Mutating an antibody Fv against a Treponema Hpt domain-containing protein

The target, an Hpt domain-containing protein from Treponema sp. (possibly one domain of it): MTIRECYEKSGEDFNEVYERLLSEDRIIRFAIKFFETPEFSELEKALEEKNADAAFRAAHTFKGNALSMGFLVLAQKVSDIVELLRPRPSAEPGLDEALALFKDFKTEYERIKDIFQELQ

The starting Fv: VH: QVQLEQSGAEVKKPGSSVKVSCKASGPTSDDYFDSWVRQAPGQGLEWMGRIDPMLDTTNYAQKFQGRVTFTADKSTATSYMELRSLKSEDTAVYYCARMTIDLFLFYRYVWGLGTTVTVSS VL: DIVMTQSPLSLPVIPGEPASISCRSSQSLLNSNEYDYLDWYLQKPGQSPQLLIYLASYRDSGVPDRFSGSGSGTDFTLTISRVEAEDVGVYYCLQRFLSRPATFGGGTKLEIK

A model of the two together, with the target as the first chain:
Amino acid sequence: MTIRECYEKSGEDFNEVYERLLSEDRIIRFAIKFFETPEFSELEKALEEKNADAAFRAAHTFKGNALSMGFLVLAQKVSDIVELLRPRPSAEPGLDEALALFKDFKTEYERIKDIFQELQ
Amino acid sequence: QVQLEQSGAEVKKPGSSVKVSCKASGPTSDDYFDSWVRQAPGQGLEWMGRIDPMLDTTNYAQKFQGRVTFTADKSTATSYMELRSLKSEDTAVYYCARMTIDLFLFYRYVWGLGTTVTVSS
Amino acid sequence: DIVMTQSPLSLPVIPGEPASISCRSSQSLLNSNEYDYLDWYLQKPGQSPQLLIYLASYRDSGVPDRFSGSGSGTDFTLTISRVEAEDVGVYYCLQRFLSRPATFGGGTKLEIK
Repeated sequence: MTIRECYEKSGEDFNEVYERLLSEDRIIRFAIKFFETPEFSELEKALEEKNADAAFRAAHTFKGNALSMGFLVLAQKVSDIVELLRPRPSAEPGLDEALALFKDFKTEYERIKDIFQELQ
Repeated sequence: QVQLEQSGAEVKKPGSSVKVSCKASGPTSDDYFDSWVRQAPGQGLEWMGRIDPMLDTTNYAQKFQGRVTFTADKSTATSYMELRSLKSEDTAVYYCARMTIDLFLFYRYVWGLGTTVTVSS
Repeated sequence: DIVMTQSPLSLPVIPGEPASISCRSSQSLLNSNEYDYLDWYLQKPGQSPQLLIYLASYRDSGVPDRFSGSGSGTDFTLTISRVEAEDVGVYYCLQRFLSRPATFGGGTKLEIK
């Protein structure tokens, strides 16, 4: 499957990413790197350990990566988690709510990852 | 940190051309832009264009289209700016700047120290 | 090309007082990845440009926390909370979309009164 076909199957806009990255080869390299970076597993581990600060940092970095790659659905799902975990002087982090949202986020992450594993 | 070494100052006559080099040292990447910026005496910074050596593409500011050529030698980590048909108003300091391209596209340019080009009769 | 307009052109300040520099672009600098591709530079006399702020609001390493960037889209501000004598120089904004030629603002000369 080509990189364009992977984006189309995922429901994301390849042309939007291409205008930013200017090359299919660059998009391919960054897509591979996206699924190799540790932020997803770090977020999962931090939520299981109830470590709000580590979870926030992993989620926030993951969101930036997802936006850069044009994975907008994935970016929105993790953005909801980011906002629950954002440090605030007057409020405790919403760890239980973030863990609840993590299920849908993980489902979308694994869906996209499976599509991009078919990249040639 | 990447460091950029530019070629030495040059004095040129009107109508000639100049070729300024920019050699990178330190940590390297396969994917980067090299941009060229000039500054005439007492004037602001003026972006001239960039080269993407990986894609072998250039992007020139409209003012310089047709007068400037950027090239790169990836094996020596060196890029070049050639400005032709020099006029006195081309007297300036010419800077190169490198931006490494990565996943987020939010890292910064690293700048050379500049090369003074003087165009006088 | 995206036109960058800076104001003021000259900014005399008293040490210890705040200063503010405006940059306006002819087109939105907000990318679909939610970053504004706008940088701020300081060029001290006789030196090459030095990065202060990248992506509108991120302070570069080693830059004092009295420098901050704000704004989004077409309107951006560099703020110095307390001007020091070492802050003298010319400040430039730069837009740097990868798909277009970059452009600088015209510069703002900060001077001590």

The site is mostly helical. The heavy chain (HC) meets basic R26, R29 and K33, hydrophobic F30 and M69, and the loop residues L22 and S23. The light chain (LC) sits over E16, R20 and L67. Binder residues carry HC or LC, unprefixed residues are the target's, and numbering is sequential along each chain. All structures and binding effects here are computed and would need confirming by experiment.

Step 1. With HC M54→Y + LC L98→P, the binder is predicted to bind more tightly. In CDR-H2, methionine lies against R29, whereas tyrosine rests on D25 and hydrogen bonds to it. In CDR-L3, proline trades leucine's contact with L22 for one with R20. Either mutation could be responsible, and both enter the baseline, the best design so far.

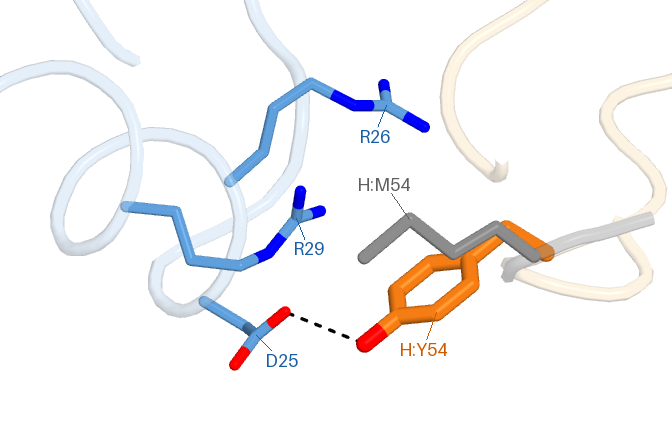
HC M54→Y near D25, R26 and R29, with the old side chain gray, the new one orange and target residues blue. The close-ups each come from a single predicted structure, whose polar contacts are dashed; the description keeps to bonds found in a majority of the models.

Step 2. Under HC L55→S + HC T57→K + LC F97→L, the modelled interaction is favoured. Serine gives up most of leucine's contact with L22 and S23. Lysine reaches the target where threonine does not, lying along L22 and hydrogen bonding to its backbone and to Y18. LC 97 has no lasting contact either way. Lysine's long stem and donor tip plausibly suit this loop, though its effect is not isolated. All three mutations carry forward.

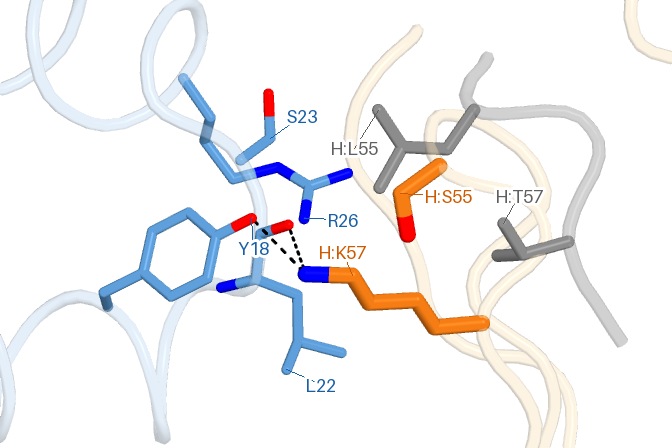
HC L55→S + HC T57→K with Y18, L22, S23 and R26.

Step 3. HC D52→H + HC L103→M renders the binder far less potent in the prediction. In the baseline, HC D52 forms a salt bridge with R26, while HC L103 in CDR-H3 nestles among K33, F34, N65 and M69. The variant cannot be placed reliably, so its contacts are unknown. The baseline stands.

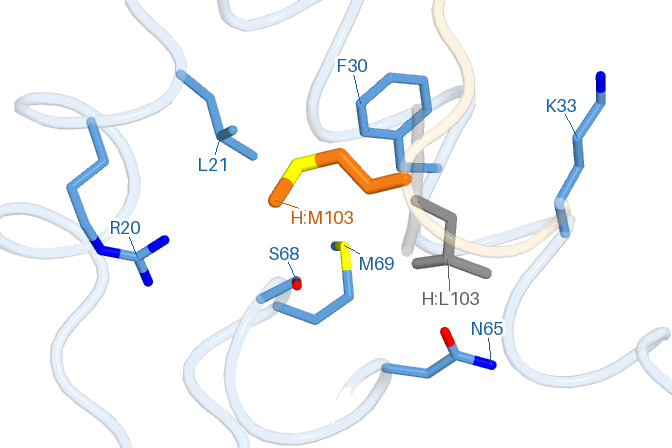
HC L103→M with nearby residues including F30, K33, N65 and M69.

Step 4. With HC Y54→N + HC K57→F, the binder is expected to bind less tightly. Asparagine hydrogen bonds to S23 instead of D25. Phenylalanine still touches L22 but cannot donate lysine's hydrogen bonds, which may explain part of the loss. Neither is kept.

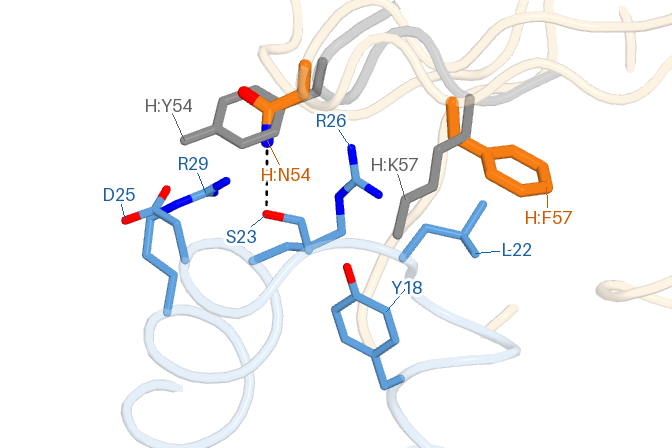
HC Y54→N + HC K57→F around Y18, L22, S23 and D25.

Step 5. Under HC F33→Y, the computed interaction is disfavoured. This CDR-H1 phenylalanine leans on L22, while tyrosine makes no persistent contact, and HC K57 loses its hydrogen bonds too. The added hydroxyl seems to fit poorly beside the leucine and unsettle the neighbourhood, so phenylalanine stays.

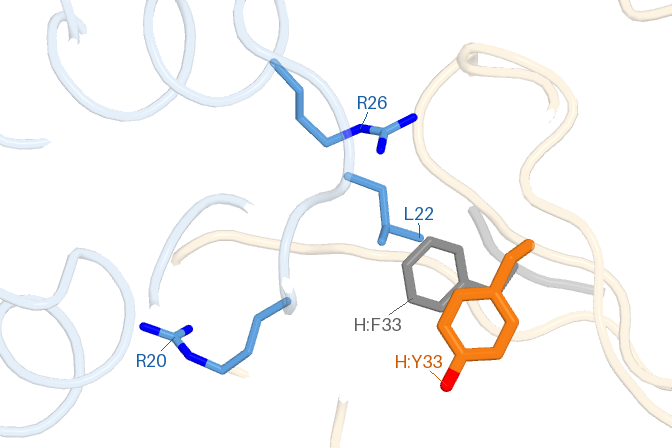
HC F33→Y beside R20, L22 and R26.

Step 6. LC S99→H leaves predicted binding potency about the same. Both side chains only graze E19, suggesting that this CDR-L3 position sits at a forgiving edge. The baseline keeps serine.

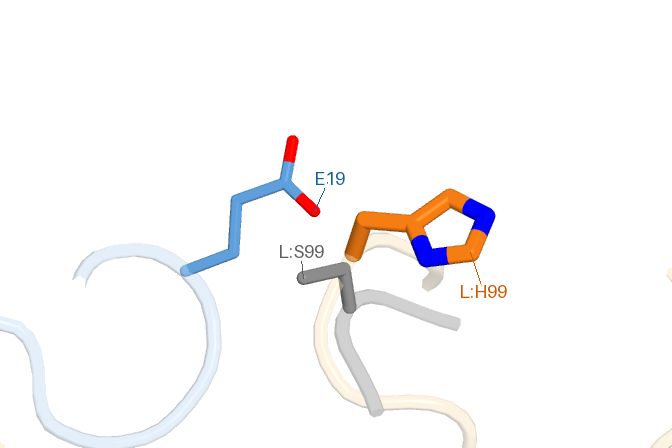
LC S99→H next to E19.

Step 7. With HC D52→N, the binder is predicted to bind far less tightly. Aspartate touches L22 and pairs with R26, whereas the asparagine variant has no dependable placement. Because the swap nearly preserves shape while removing charge, the salt bridge is the likely requirement. Aspartate stays.

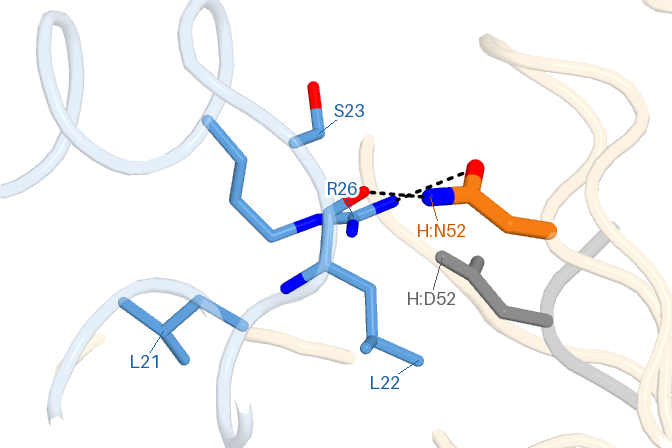
HC D52→N with L21, L22, S23 and R26.

Step 8. Under HC F33→Q + HC D52→I + HC Y54→Q, the modelled interaction is strongly disfavoured. The side chains serving L22, R26 and D25 change together, and the resulting complex is too uncertain to read. Given step 7, losing the charge at HC 52 could suffice, so the other mutations cannot be judged individually. The set is dropped.

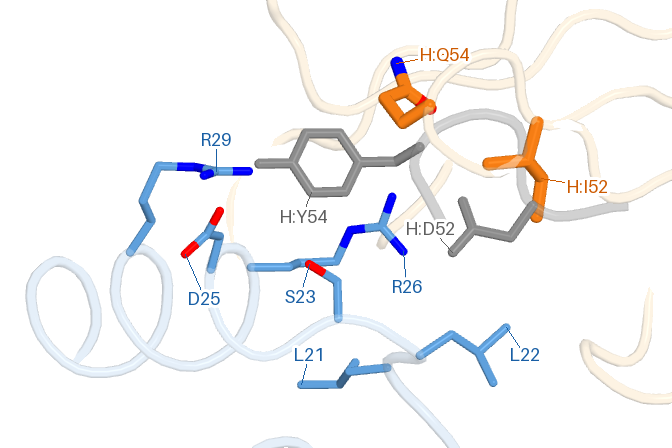
HC Y54→Q + HC D52→I around L22, D25, R26 and R29.

Step 9. HC D102→T + HC L103→Y is computed to make the binder much less potent. Threonine loses aspartate's salt bridge to K33. Tyrosine retains only K33 from leucine's surroundings, and the backbone hydrogen bond to S68 disappears. HC F104 picks up F30, F34 and M69, apparently without compensating. Lost charge, added bulk or both may be the cause, and the baseline holds.

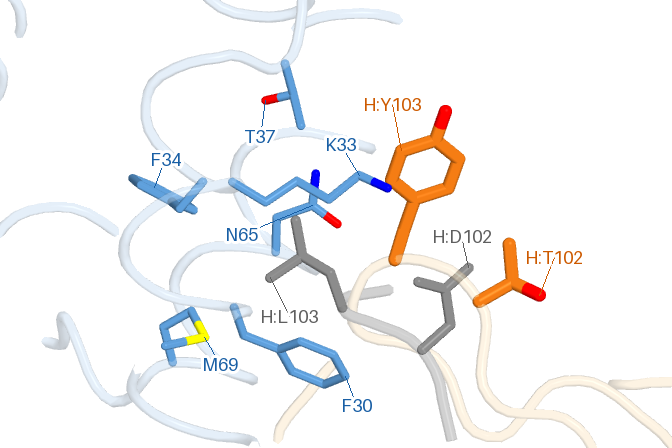
HC D102→T + HC L103→Y near F30, K33, F34 and M69.

Step 10. With HC R50→E + LC N31→Y, predicted binding is far weaker. Arginine only brushes L22, and glutamate has no stable contact. In CDR-L1, tyrosine exchanges asparagine's hydrogen bond to E16 for contact with R20, while LC Y35 leaves L67. These modest shifts do not clearly explain so large a drop. Both mutations are discarded.

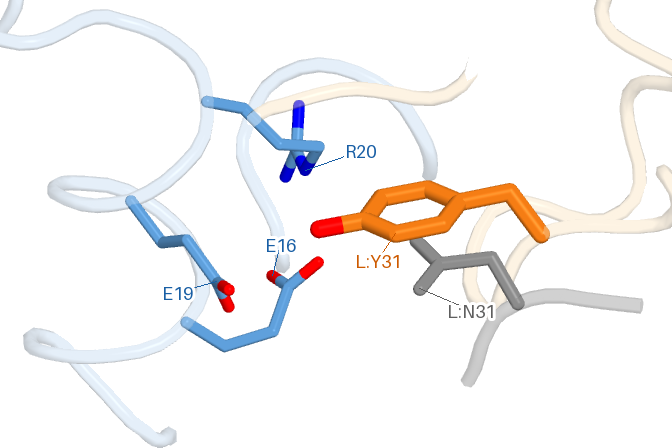
LC N31→Y with E16, E19 and R20.

Step 11. Under HC F33→D + HC Y54→L + HC I101→Q, the interaction is expected to be heavily disfavoured. Polar groups replace the hydrophobic side chains covering L22 and F30, and leucine cannot make tyrosine's hydrogen bond to D25. Any of these could matter, but there is no trustworthy structure to check. None carries forward.

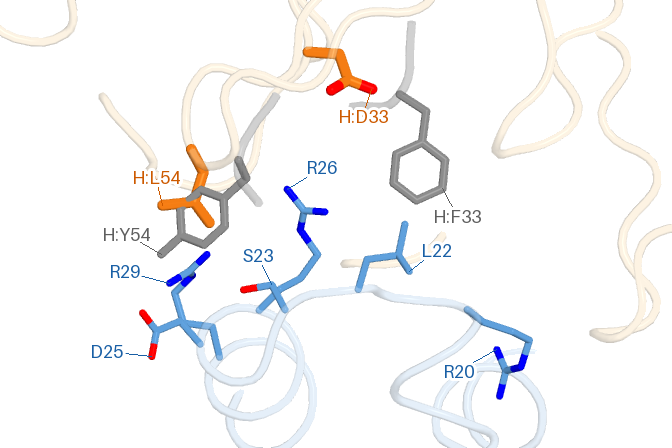
HC Y54→L + HC F33→D around L22, S23, D25 and R26.

Step 12. HC K57→N renders the binder less potent in the model. Asparagine just skims L22, missing lysine's hydrogen bonds to Y18 and the loop backbone. It is also a donor, so its shorter reach is the probable problem. Lysine remains.

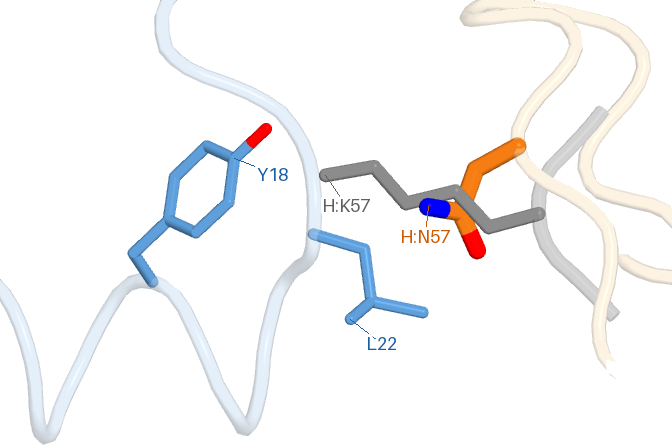
HC K57→N beside Y18 and L22.

Step 13. With HC D31→E + HC D52→E, the binder is computed to bind less tightly. The salt bridges survive, from HC 31 to R26 and R29 and from HC 52 to R26. However, HC 52 leaves L22, HC Y54 loses its packing against S23 and D25, and HC K57 loses its bond to Y18. The longer acids seem to displace their neighbours, and new LC hydrogen bonds to E16 and R20 do not make up for it. Both aspartates stay.

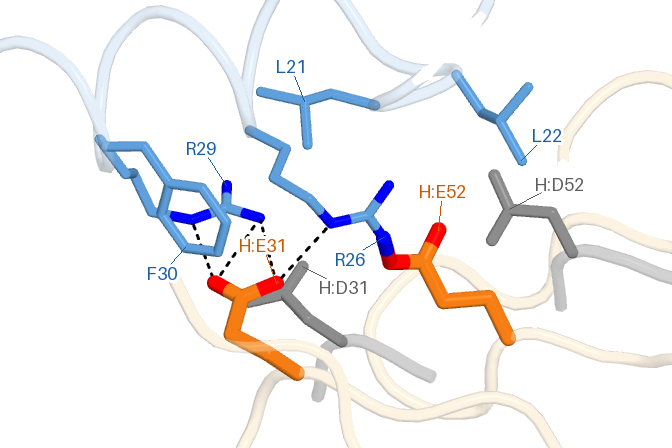
HC D31→E + HC D52→E near L22, R26, R29 and F30.

Step 14. Under HC Y54→Q, the predicted interaction is favoured. Tyrosine engages S23 and D25, whereas glutamine hydrogen bonds to R26 and R29, the arginines already held by HC D31. Its flexible amide appears long enough to join that network, while the shorter asparagine of step 4 bonds to S23. This mutation also appears in step 8, showing how a useful change can be hidden by its companions. It joins the baseline.

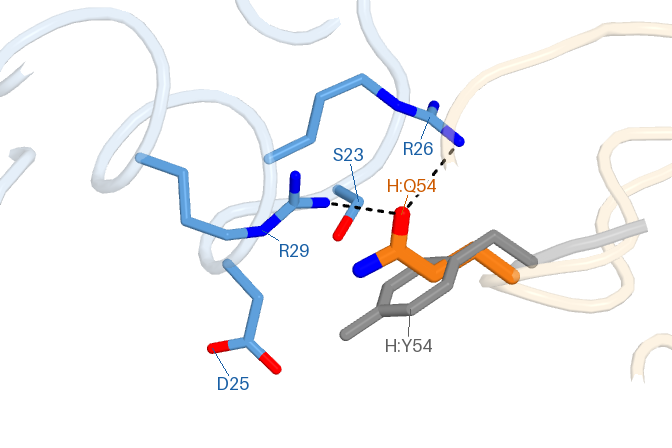
HC Y54→Q with S23, D25, R26 and R29.

Step 15. HC T100→P + HC D102→I is predicted to render the binder far less potent. HC 100 has no sustained target contact before or after, though proline may reshape CDR-H3. Isoleucine forfeits the K33 salt bridge, and HC L103 slips off F34. As in step 9, the acid is implicated but never removed alone. The baseline is unchanged.

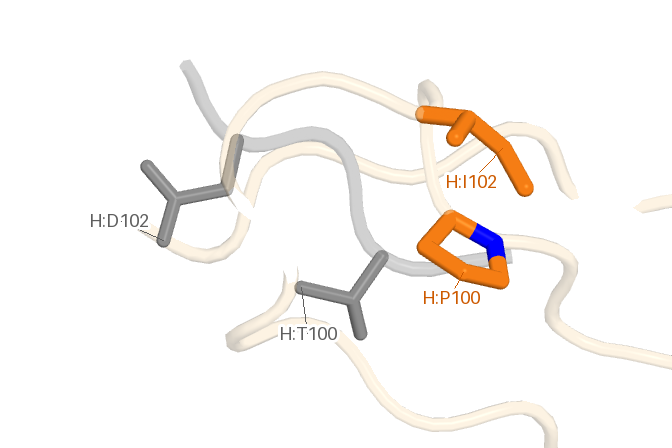
HC D102→I + HC T100→P, with the old binder overlaid on the new pose and no target residue near enough to draw.

Step 16. With LC E34→D + LC Y37→D, modelled binding is much weaker. LC 34 swaps contact with L67 for a salt bridge to K63, and LC 37 loses its glancing contact with R20. Nearby, LC N31, LC N33 and LC Y35 give up contacts with E16, R20 and L67, respectively. The new ion pair apparently cannot repay that wider disturbance of CDR-L1, and neither mutation is kept.

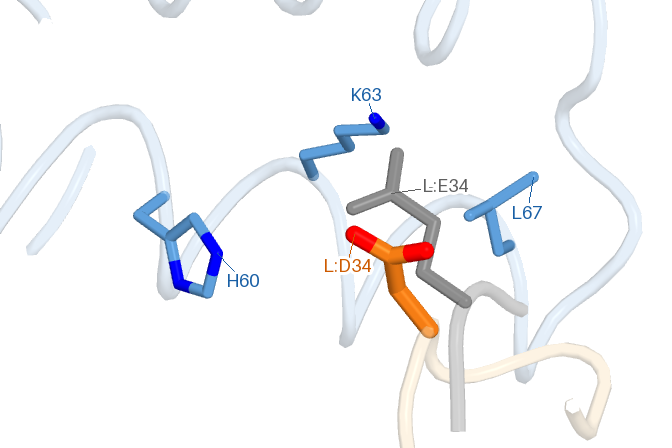
LC E34→D near H60, K63 and L67, with the old binder overlaid on the new pose.

Step 17. Under HC Q54→Y + LC N33→D + LC E34→Q, the computed interaction is essentially unaffected. Tyrosine leaves the arginines for S23 and D25, aspartate loosens asparagine's contact with R20, and LC Q34 keeps L67. LC S32 gains a hydrogen bond to E16. The LC mutations may offset the reversal of step 14, but the baseline stays.

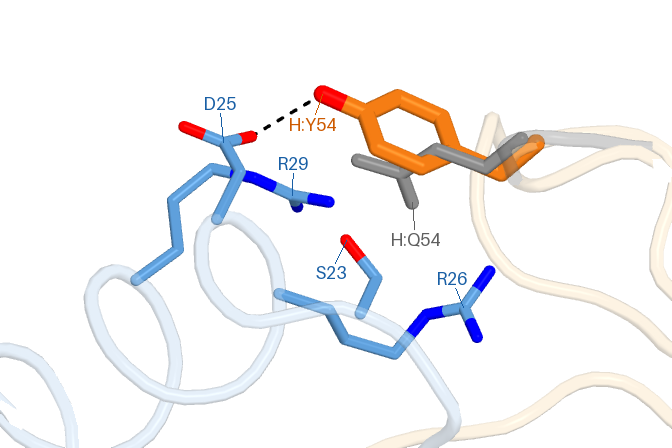
HC Q54→Y with S23, D25, R26 and R29.

The best design overall comes from step 14 and carries HC M54→Q + HC L55→S + HC T57→K + LC F97→L + LC L98→P. It is predicted to bind far better than the starting Fv, with a confidently modelled interface.

Its sequence: VH: QVQLEQSGAEVKKPGSSVKVSCKASGPTSDDYFDSWVRQAPGQGLEWMGRIDPQSDKTNYAQKFQGRVTFTADKSTATSYMELRSLKSEDTAVYYCARMTIDLFLFYRYVWGLGTTVTVSS VL: DIVMTQSPLSLPVIPGEPASISCRSSQSLLNSNEYDYLDWYLQKPGQSPQLLIYLASYRDSGVPDRFSGSGSGTDFTLTISRVEAEDVGVYYCLQRLPSRPATFGGGTKLEIK

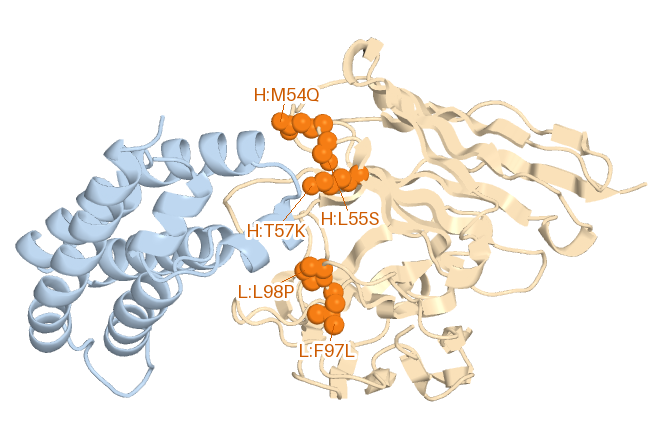
The final complex, with the target pale blue, the binder pale orange and side chains that differ from the start as orange spheres.

The predictions favour a binder that meets this target's basic residues with short acids: HC D31 at R26 and R29, HC D52 at R26, and HC D102 at K33. The evidence is cleanest for HC D52. Around these, they favour polar side chains with reach, namely glutamine at HC 54 for the arginines and lysine at HC 57 for Y18 and the L22 backbone. Hydrophobic cover comes from HC F33 on L22, HC I101 on F30 and HC L103 against F34 and M69, while CDR-L1 holds E16, R20 and L67.

They argue against neutralising HC D52, adding a hydroxyl to HC F33 or shortening HC K57. On the less direct evidence of combined mutations, they also discourage lengthening the acids facing R26, removing the charge at HC 102 and trading CDR-L1's existing contacts for a new salt bridge.